# Changes to a nanobody against a DUF1476 domain-containing protein

The target is a DUF1476 domain-containing protein from Alphaproteobacteria.

Target sequence: MTTFDSREKAFEDKFAHDETMMFKARARRNRLLGEWLAGEMGLSGDDVAAYAKEVVKSDLEEDGDEDVIRKVLADIEGKGLDISRHRIEKHLEEFLGEAQQQIMAEAK

Starting nanobody, numbered sequentially rather than by an antibody scheme: EVQLVESGGGLVQPGRSLTLSCAASGFTSSNPIMGWYRQAPGKQRELVAAILDGYTYYADSVKGRFTISRDNAKNSIYLQMNSLRPEDTALYYCAAFDIFAGPDYWGQGTQVTVSS

Structure prediction before any mutation:
């Protein structure tokens, strides 16, 4: 839990000072969440992209993560899936890190 | 080749209005996130407003004064800026980001100066 101290902190600090990168990272994170959940729901092809886009849109107008969490939990319940809010929050955390790494690699 | 071209900037008095336009061409994606950023001298670039498929975002500093809109037939976005203040003075950039992959696109910027 302590192996990512200075290098991870430096990436997080850069993102905290750059609103362009933070907005992109949040949108990318939500796309990744939507893609993962689409797979859990058995969606394929264009339906995956369509769902991921809906997840991104659900959080566009809101400053916190509550709207996206409410949306995906409702979708999960509607499909009869057993995915907890805790798993969603954990995946959001992991996908944010992945999104930040992807965006940093693309900025080169 | 993707191009974003801003227009509509200028010098205006406080309390007045301007409309910025951004014409986009060359996109292969059907619906990127598009938005407006601004950068004042000596400050970091900040997000002003964004739009995706009718859904909008506004920075707190411009809520209730600025309105972003998109005309898909003209492949353009607009920023209606009302009740302009001196602190709105900045170089305004149009930007486009694909949520699934691909490079970011930025315009050259259009200057808005709000001064007595």
């Amino acid at each position: 839990m302590t192996t990512f101290d200075s290098r991870e902190k430096a990436f997080e600090d850069k993102f905290a000072h750059d609103e362009t990168m933070m907005f992109k990272a949040r949108a990318r994170r939500n796309r990744l969440l939507g893609e993962w959940l689409a797979g859990e729901m058995g969606l394929s092809g264009d339906d995956v992209a369509a769902y991921a886009k809906e997840v991104v849109k659900s959080d566009l107008e809101e400053d916190g993560d509550e709207d996206v969490i409410r949306k995906v939990l409702a979708d999960i319940e509607g499909k009869g899936l057993d995915i907890s809010r805790h798993r969603i929050e954990k995946h959001l955390e992991e996908f944010l890190g992945e999104a930040q790494q992807q965006i940093m690699a693309e900025a080169k | 080749e993707v191009q974003l071209v801003e227009s509509g900037g200028g010098l205006v008095q406080p309390g007045r209005s301007l409309t910025l336009s951004c014409a986009a061409s060359g996109f292969t994606s059907s619906n990127p996130i598009m938005g407006w950023y601004r950068q004042a001298p000596g400050k970091q670039r900040e997000l002003v407003a964004a739009i995706l498929d009718g859904y909008t975002y506004y920075a707190d500093s411009v809520k209730g004064r600025f309105t972003i809109s998109r005309d898909n037939a003209k492949n353009s976005i607009y920023l209606q800026m009302n009740s302009l203040r001196p602190e709105d003075t900045a170089l305004y950039y149009c930007a486009a980001f694909d949520i699934f992959a691909g490079p970011d696109y930025w315009g050259q910027g259009t200057q808005v100066t709000v001064s007595s």

All structures and binding effects here are computed, not measured.

## L52W and F100W

The way I see it, L52W with F100W is a large predicted loss for binding. In the incumbent, so far the starting design, Leu52 rests against target Lys53 and Lys57, and Phe100 against target Arg31, Ala49 and Ala52. The mutant cannot be placed reliably. Either tryptophan may be too bulky.

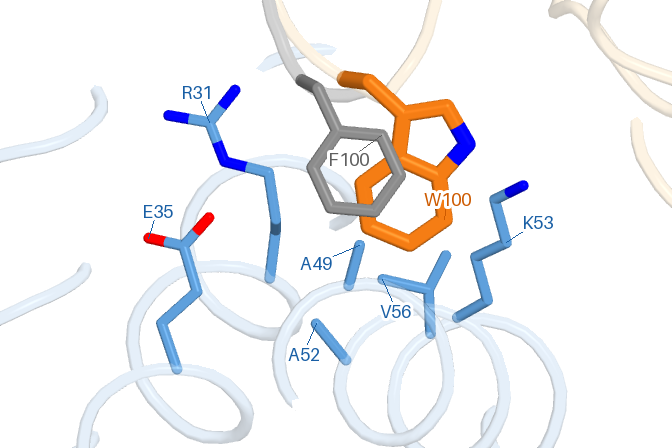
F100W near target Arg31, Ala49 and Ala52, with the old side chain gray, the new one orange and target residues blue. Each close-up shows one of several predicted models, with close polar atoms joined by dashes; only those that persist from model to model count as bonds in the text.

## Y55W and T56R

Y55W with T56R yields a binder predicted to grip the target far less firmly than the incumbent. Binder Tyr55 lies against target Lys57, Leu60 and Glu61, while Thr56 only grazes the last two. Enlarging both leaves no dependable binding mode, possibly through crowding.

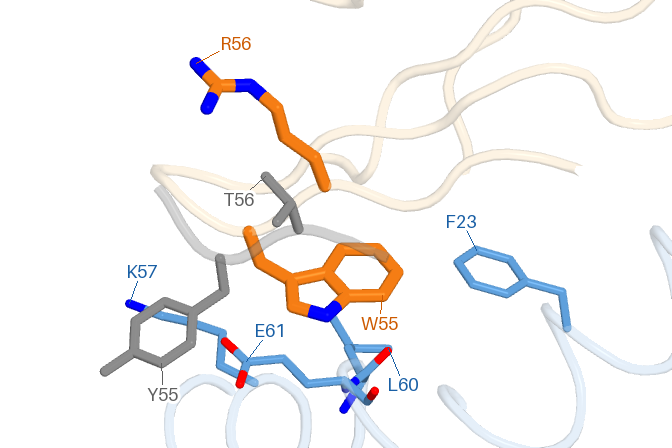
Y55W and T56R beside target Lys57, Leu60 and Glu61.

## T56Y and I99Y

The modelled complex bearing T56Y and I99Y is likely much looser than the incumbent's. Binder Thr56 is peripheral, but Ile99 touches target Lys53 and Val56 and makes a backbone hydrogen bond to target Arg31. The new rings may fit poorly, though no trustworthy structure emerges to show it.

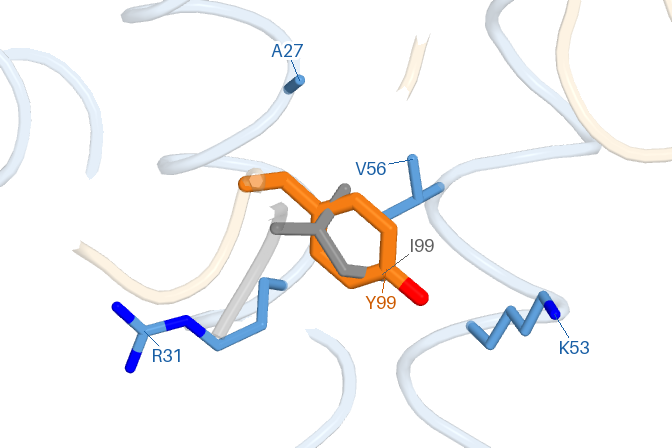
I99Y among target Ala27, Arg31, Lys53 and Val56.

## Y55A and D104E

Quick pass on Y55A with D104E: seems to help predicted binding. Of the tyrosine's partners, Ala55 keeps only target Lys57, and Glu104 loses the aspartate's salt bridge to target Lys24. Elsewhere, binder Leu52 and Phe97 reach target Val56 and Ala27 respectively, and binder Asp53 gains a backbone hydrogen bond to Lys57. The loops may be settling more snugly. Both changes enter the incumbent.

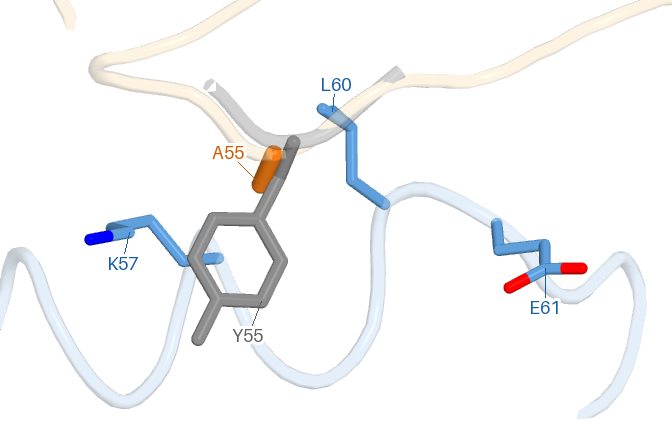
Y55A facing target Lys57, Leu60 and Glu61.

## A50L and E104Q

I read A50L with E104Q as a predicted loss for binding. Binder position 50 still meets target Phe23, and position 104 still skims target Thr20 and Lys24, but binder Asn31 loses a hydrogen bond to target Lys53. Extra bulk at Phe23 or the missing charge near Lys24 could be responsible.

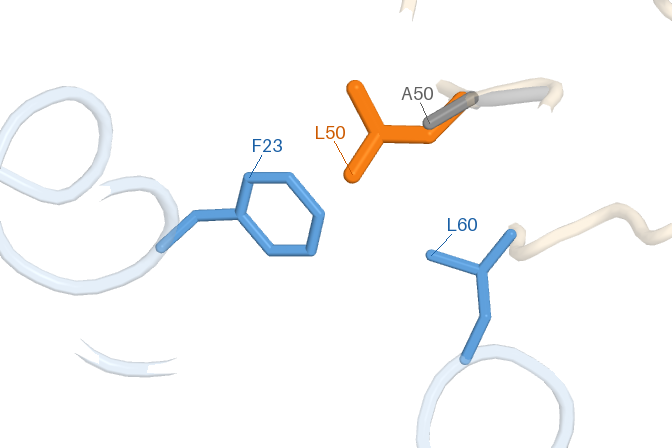
A50L beside target Phe23 and Leu60.

## F97Y, G102D and P103K

F97Y, G102D and P103K yield a binder expected to grip more firmly than the incumbent. Tyr97 stays against target Lys24 and Ala27 and adds a hydrogen bond to target Arg28. Asp102 trades glycine's backbone hydrogen bond to Lys24 for salt bridges with target Arg28 and Arg31, despite sitting near target Glu106. Lys103 has no lasting contact.

Binder Glu104 also forms a salt bridge with Lys24, while some contacts to target Lys53 and Lys57 lapse. Pairing with the basic patch plausibly explains the gain, though no change is isolated. All three enter the incumbent.

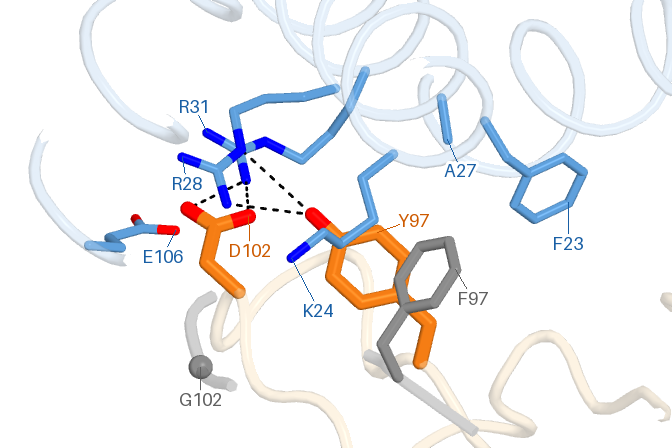
F97Y and G102D with target Lys24, Ala27, Arg28 and Arg31.

## S30D and G54S

With S30D and G54S, the modelled complex is likely about as tight as the incumbent's. Asp30 now brushes target Lys53, and Ser54 loses glycine's faint touch on target Glu61. Binder Asp53 swaps its backbone hydrogen bond to target Lys57 for a salt bridge, perhaps an even trade. Neither change is kept.

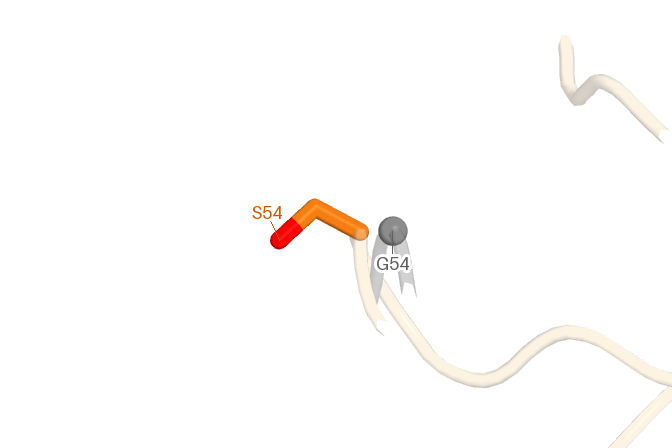
G54S, with no target residue close enough to draw.

## F100M and D102G

Quick pass on F100M with D102G: seems to hurt predicted binding badly. Met100 gains a backbone hydrogen bond to target Arg31 but lets go of target Ala52. Gly102 has no carboxylate to pair with target Arg28 and Arg31. The lost ring and the lost charge may both matter.

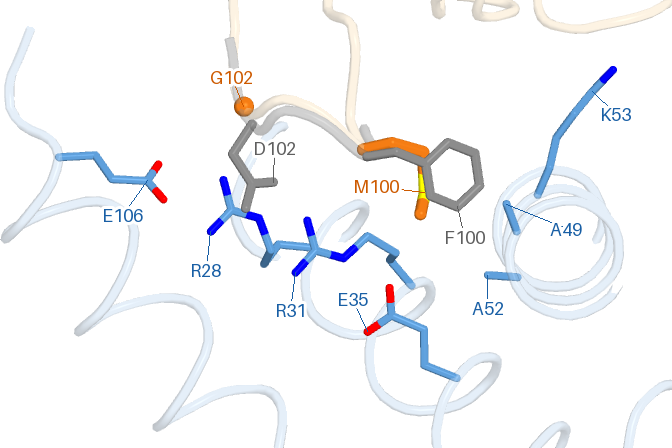
F100M and D102G near target Arg28, Arg31, Ala49 and Ala52.

## S30D and A101L

The way I see it, S30D with A101L is a non-event for predicted binding. Neither position holds the target before or after, which probably explains the tolerance. Binder Ile99 regains contact with target Lys53, but the incumbent stays.

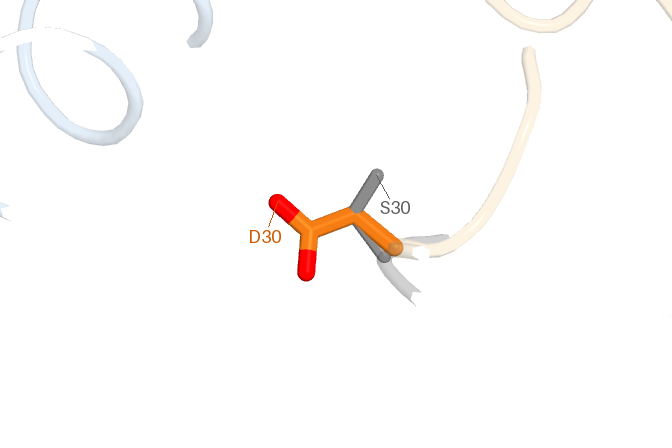
S30D, with no target residue near enough to show.

## S30N, D102Y and E104M

S30N, D102Y and E104M yield a binder predicted to hold far less firmly than the incumbent. Position 30 remains unengaged. Tyr102 leans on target Arg28 and Arg31, and Met104 just reaches target Lys24, but the salt bridges at both positions disappear, as does binder Tyr97's hydrogen bond. Neutral bulk appears a poor substitute for charge here.

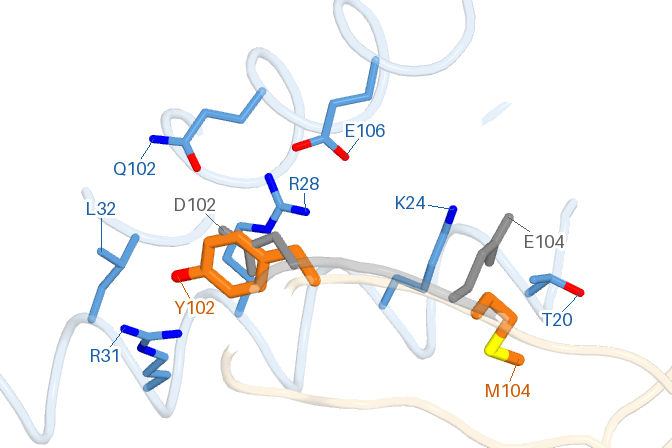
D102Y and E104M opposite target Lys24, Arg28 and Arg31.

## Y97F, I99Y and F100W

The computed complex bearing Y97F, I99Y and F100W is likely much looser than the incumbent's. Phe97 picks up target Phe23 but lacks the hydroxyl to bond with target Arg28. Tyr99 adds packing against target Arg31, and Trp100 reaches target Glu35. The missing bond or strain from adjacent large rings may outweigh these additions.

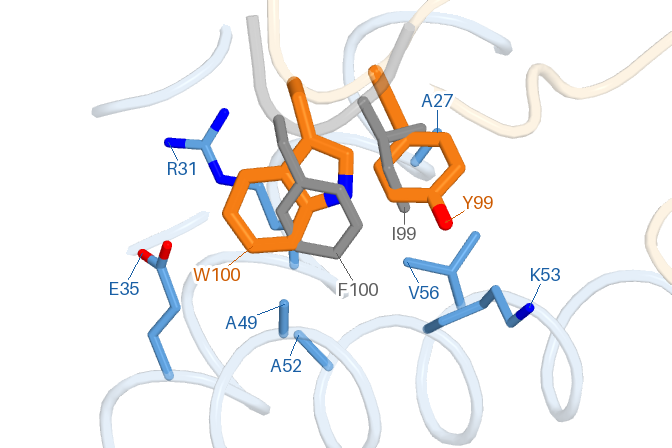
I99Y and F100W among target Arg31, Glu35, Ala52 and Val56.

## L52D, A55L and Y97F

Quick pass on L52D, A55L and Y97F: seems very damaging to predicted binding. Asp52 puts a short, charged group where leucine lay along target Lys53 and Lys57. Leu55 adds bulk near target Leu60, and Phe97 drops its hydroxyl. With no credible placement for the mutant, the cause stays open.

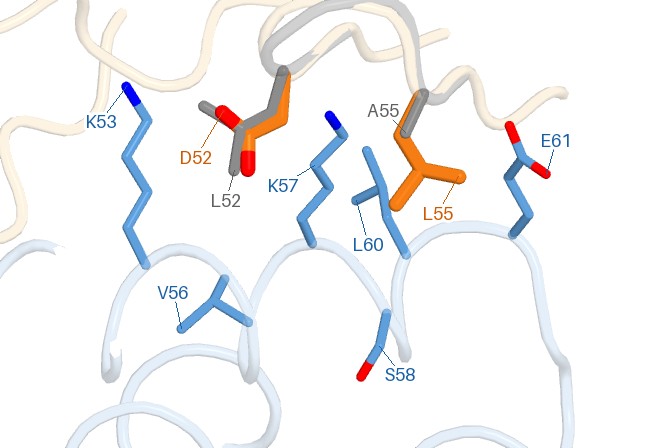
L52D and A55L laid onto the earlier design's pose, near target Lys53, Lys57 and Leu60.

## N31A and Y97W

To my eye, N31A with Y97W is a predicted loss for binding. Ala31 keeps little of asparagine's contact with target Lys53. Trp97 covers target Phe23, Lys24 and Ala27 without tyrosine's hydrogen bond to target Arg28. Binder Leu47 also loses its backbone hydrogen bond to target Glu19, so lost polar contacts may outweigh the broader ring.

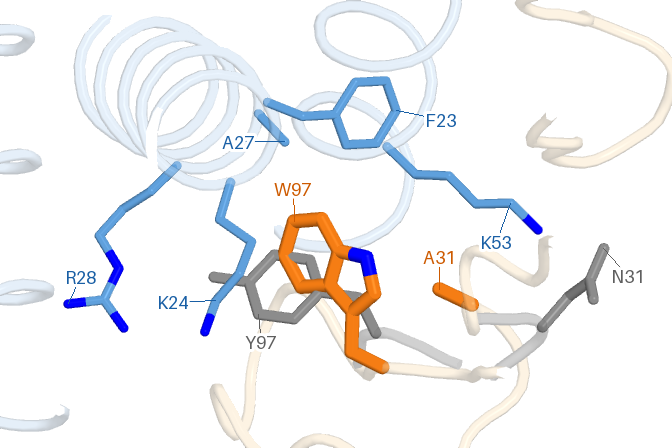
Y97W and N31A with target Phe23, Arg28 and Lys53.

## L52Y, D53Q and D102Y

L52Y, D53Q and D102Y yield a far weaker predicted grip than the incumbent's. The binder shifts: Tyr52 leaves target Lys53 and Lys57 for target Phe23 and Ala27, and Gln53 bonds to the backbone of target Asp59. Binder Tyr37 loses target Thr20. The salt bridges removed at binder positions 53 and 102 may have helped hold the alignment.

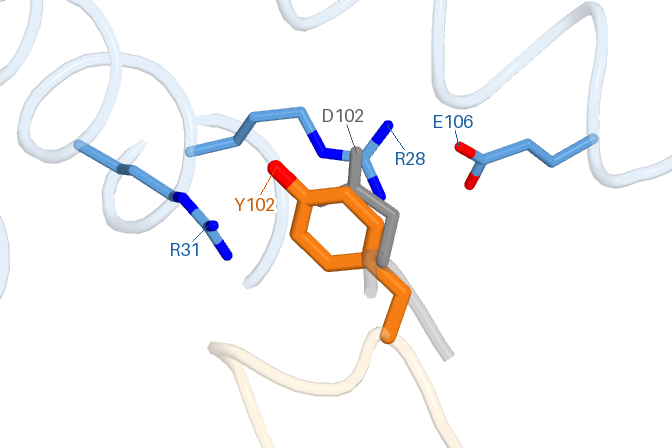
D102Y beside target Arg28, Arg31 and Glu106.

## A55Y, F100M and D102G

With A55Y, F100M and D102G, the modelled complex is likely far looser than the incumbent's. Tyr55 touches target Lys57, Leu60 and Glu61, all of which Ala55 now reaches too. Met100 again loses target Ala52, and Gly102 forfeits the arginine salt bridges. Restoring the tyrosine does not rescue that pair.

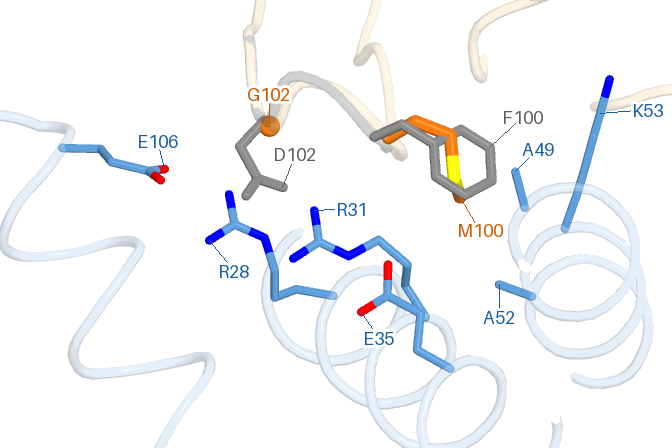
F100M and D102G facing target Arg28, Arg31 and Ala52.

## I33V, F100L and E104W

Quick pass on I33V, F100L and E104W: seems to cut predicted binding sharply. The changes shrink the side chains facing target Phe23 and Ala52 and remove the acid paired with target Lys24. No convincing complex results, and any of these could contribute.

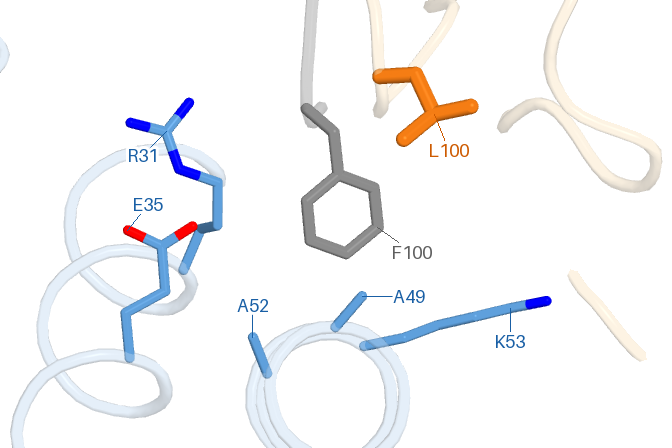
F100L laid onto the earlier design's pose, near target Arg31, Ala49 and Ala52.

## D102Y and E104M

As I see it, D102Y with E104M is a loss for predicted binding. Tyr102 and Met104 still touch the target's basic patch but cannot form salt bridges, and binder Tyr97 loses its bond to target Arg28. This again suggests that charge matters. The loss is milder than with S30N included, although Asn30 makes no contact to explain that.

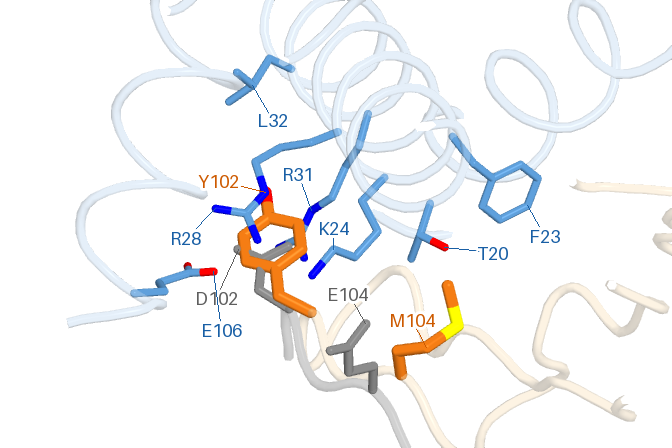
D102Y and E104M near target Lys24, Arg28 and Arg31.

## N31R and Y57P

N31R with Y57P yields a binder expected to grip much less firmly than the incumbent. It docks differently: Arg31 loses target Lys53, and Pro57 meets target Glu19, whereas tyrosine lay on target Leu60. Proline removes an aromatic face and constrains the backbone, which may contribute.

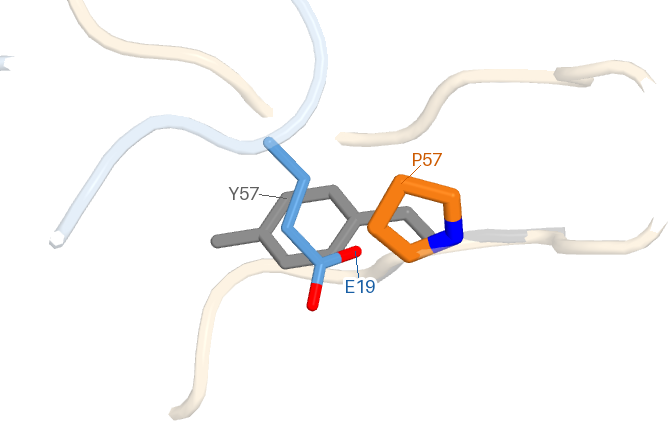
Y57P near target Glu19, with the old binder laid onto the new pose.

## S30D, A101S and K103P

The predicted complex bearing S30D, A101S and K103P is likely far looser than the incumbent's. None of these positions steadily contacts the target before or after, yet binder Asp102 loses its packing against target Arg28 and its salt bridge to target Arg31. S30D is tolerated in earlier mutants, so I suspect that proline or serine reshapes the loop around Asp102.

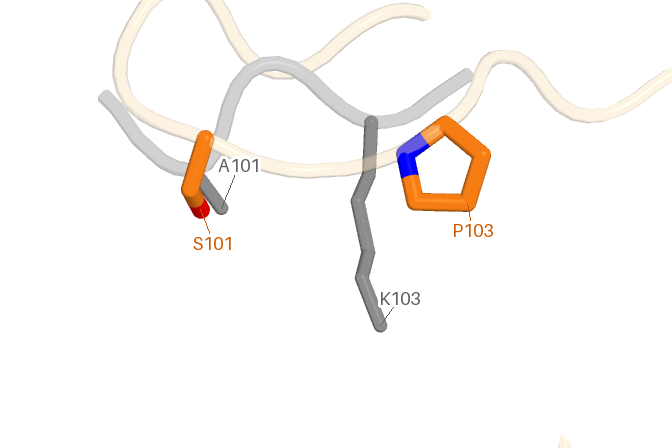
A101S and K103P, with no target residue within drawing range.

## What the predictions favor

The best design carries Y55A, F97Y, G102D, P103K and D104E. It is predicted to bind far better than the start, with a confidently modelled interface.

Final sequence: EVQLVESGGGLVQPGRSLTLSCAASGFTSSNPIMGWYRQAPGKQRELVAAILDGATYYADSVKGRFTISRDNAKNSIYLQMNSLRPEDTALYYCAAYDIFADKEYWGQGTQVTVSS

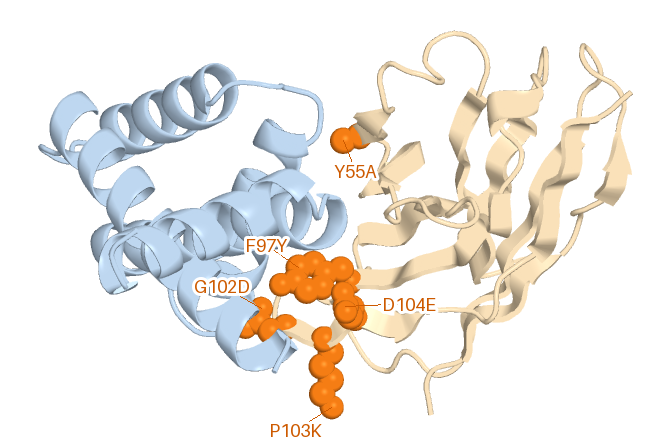
The whole final complex, target pale blue and binder pale orange, with side chains that differ from the start as orange spheres.

The predictions favor acids facing the target's basic residues: binder Asp102 at Arg28 and Arg31, Glu104 at Lys24, and Asp53 at Lys53. Binder Tyr97 suits this surface by combining packing with a hydrogen bond to Arg28.

They also favor well-fitted nonpolar contacts: binder Ile33, Leu47 and Ala50 around target Phe23, Leu52 along target Lys53 and Lys57, Tyr57 on target Leu60, Ile99 on target Val56, and Phe100 over target Ala49 and Ala52. Alanine suffices at binder position 55.

Mutants fare poorly when they neutralize the binder's acids, put large rings at 52 or 99, replace Phe100, or place proline at 57 or 103. Since changes always come in combination, each single-position preference remains an inference.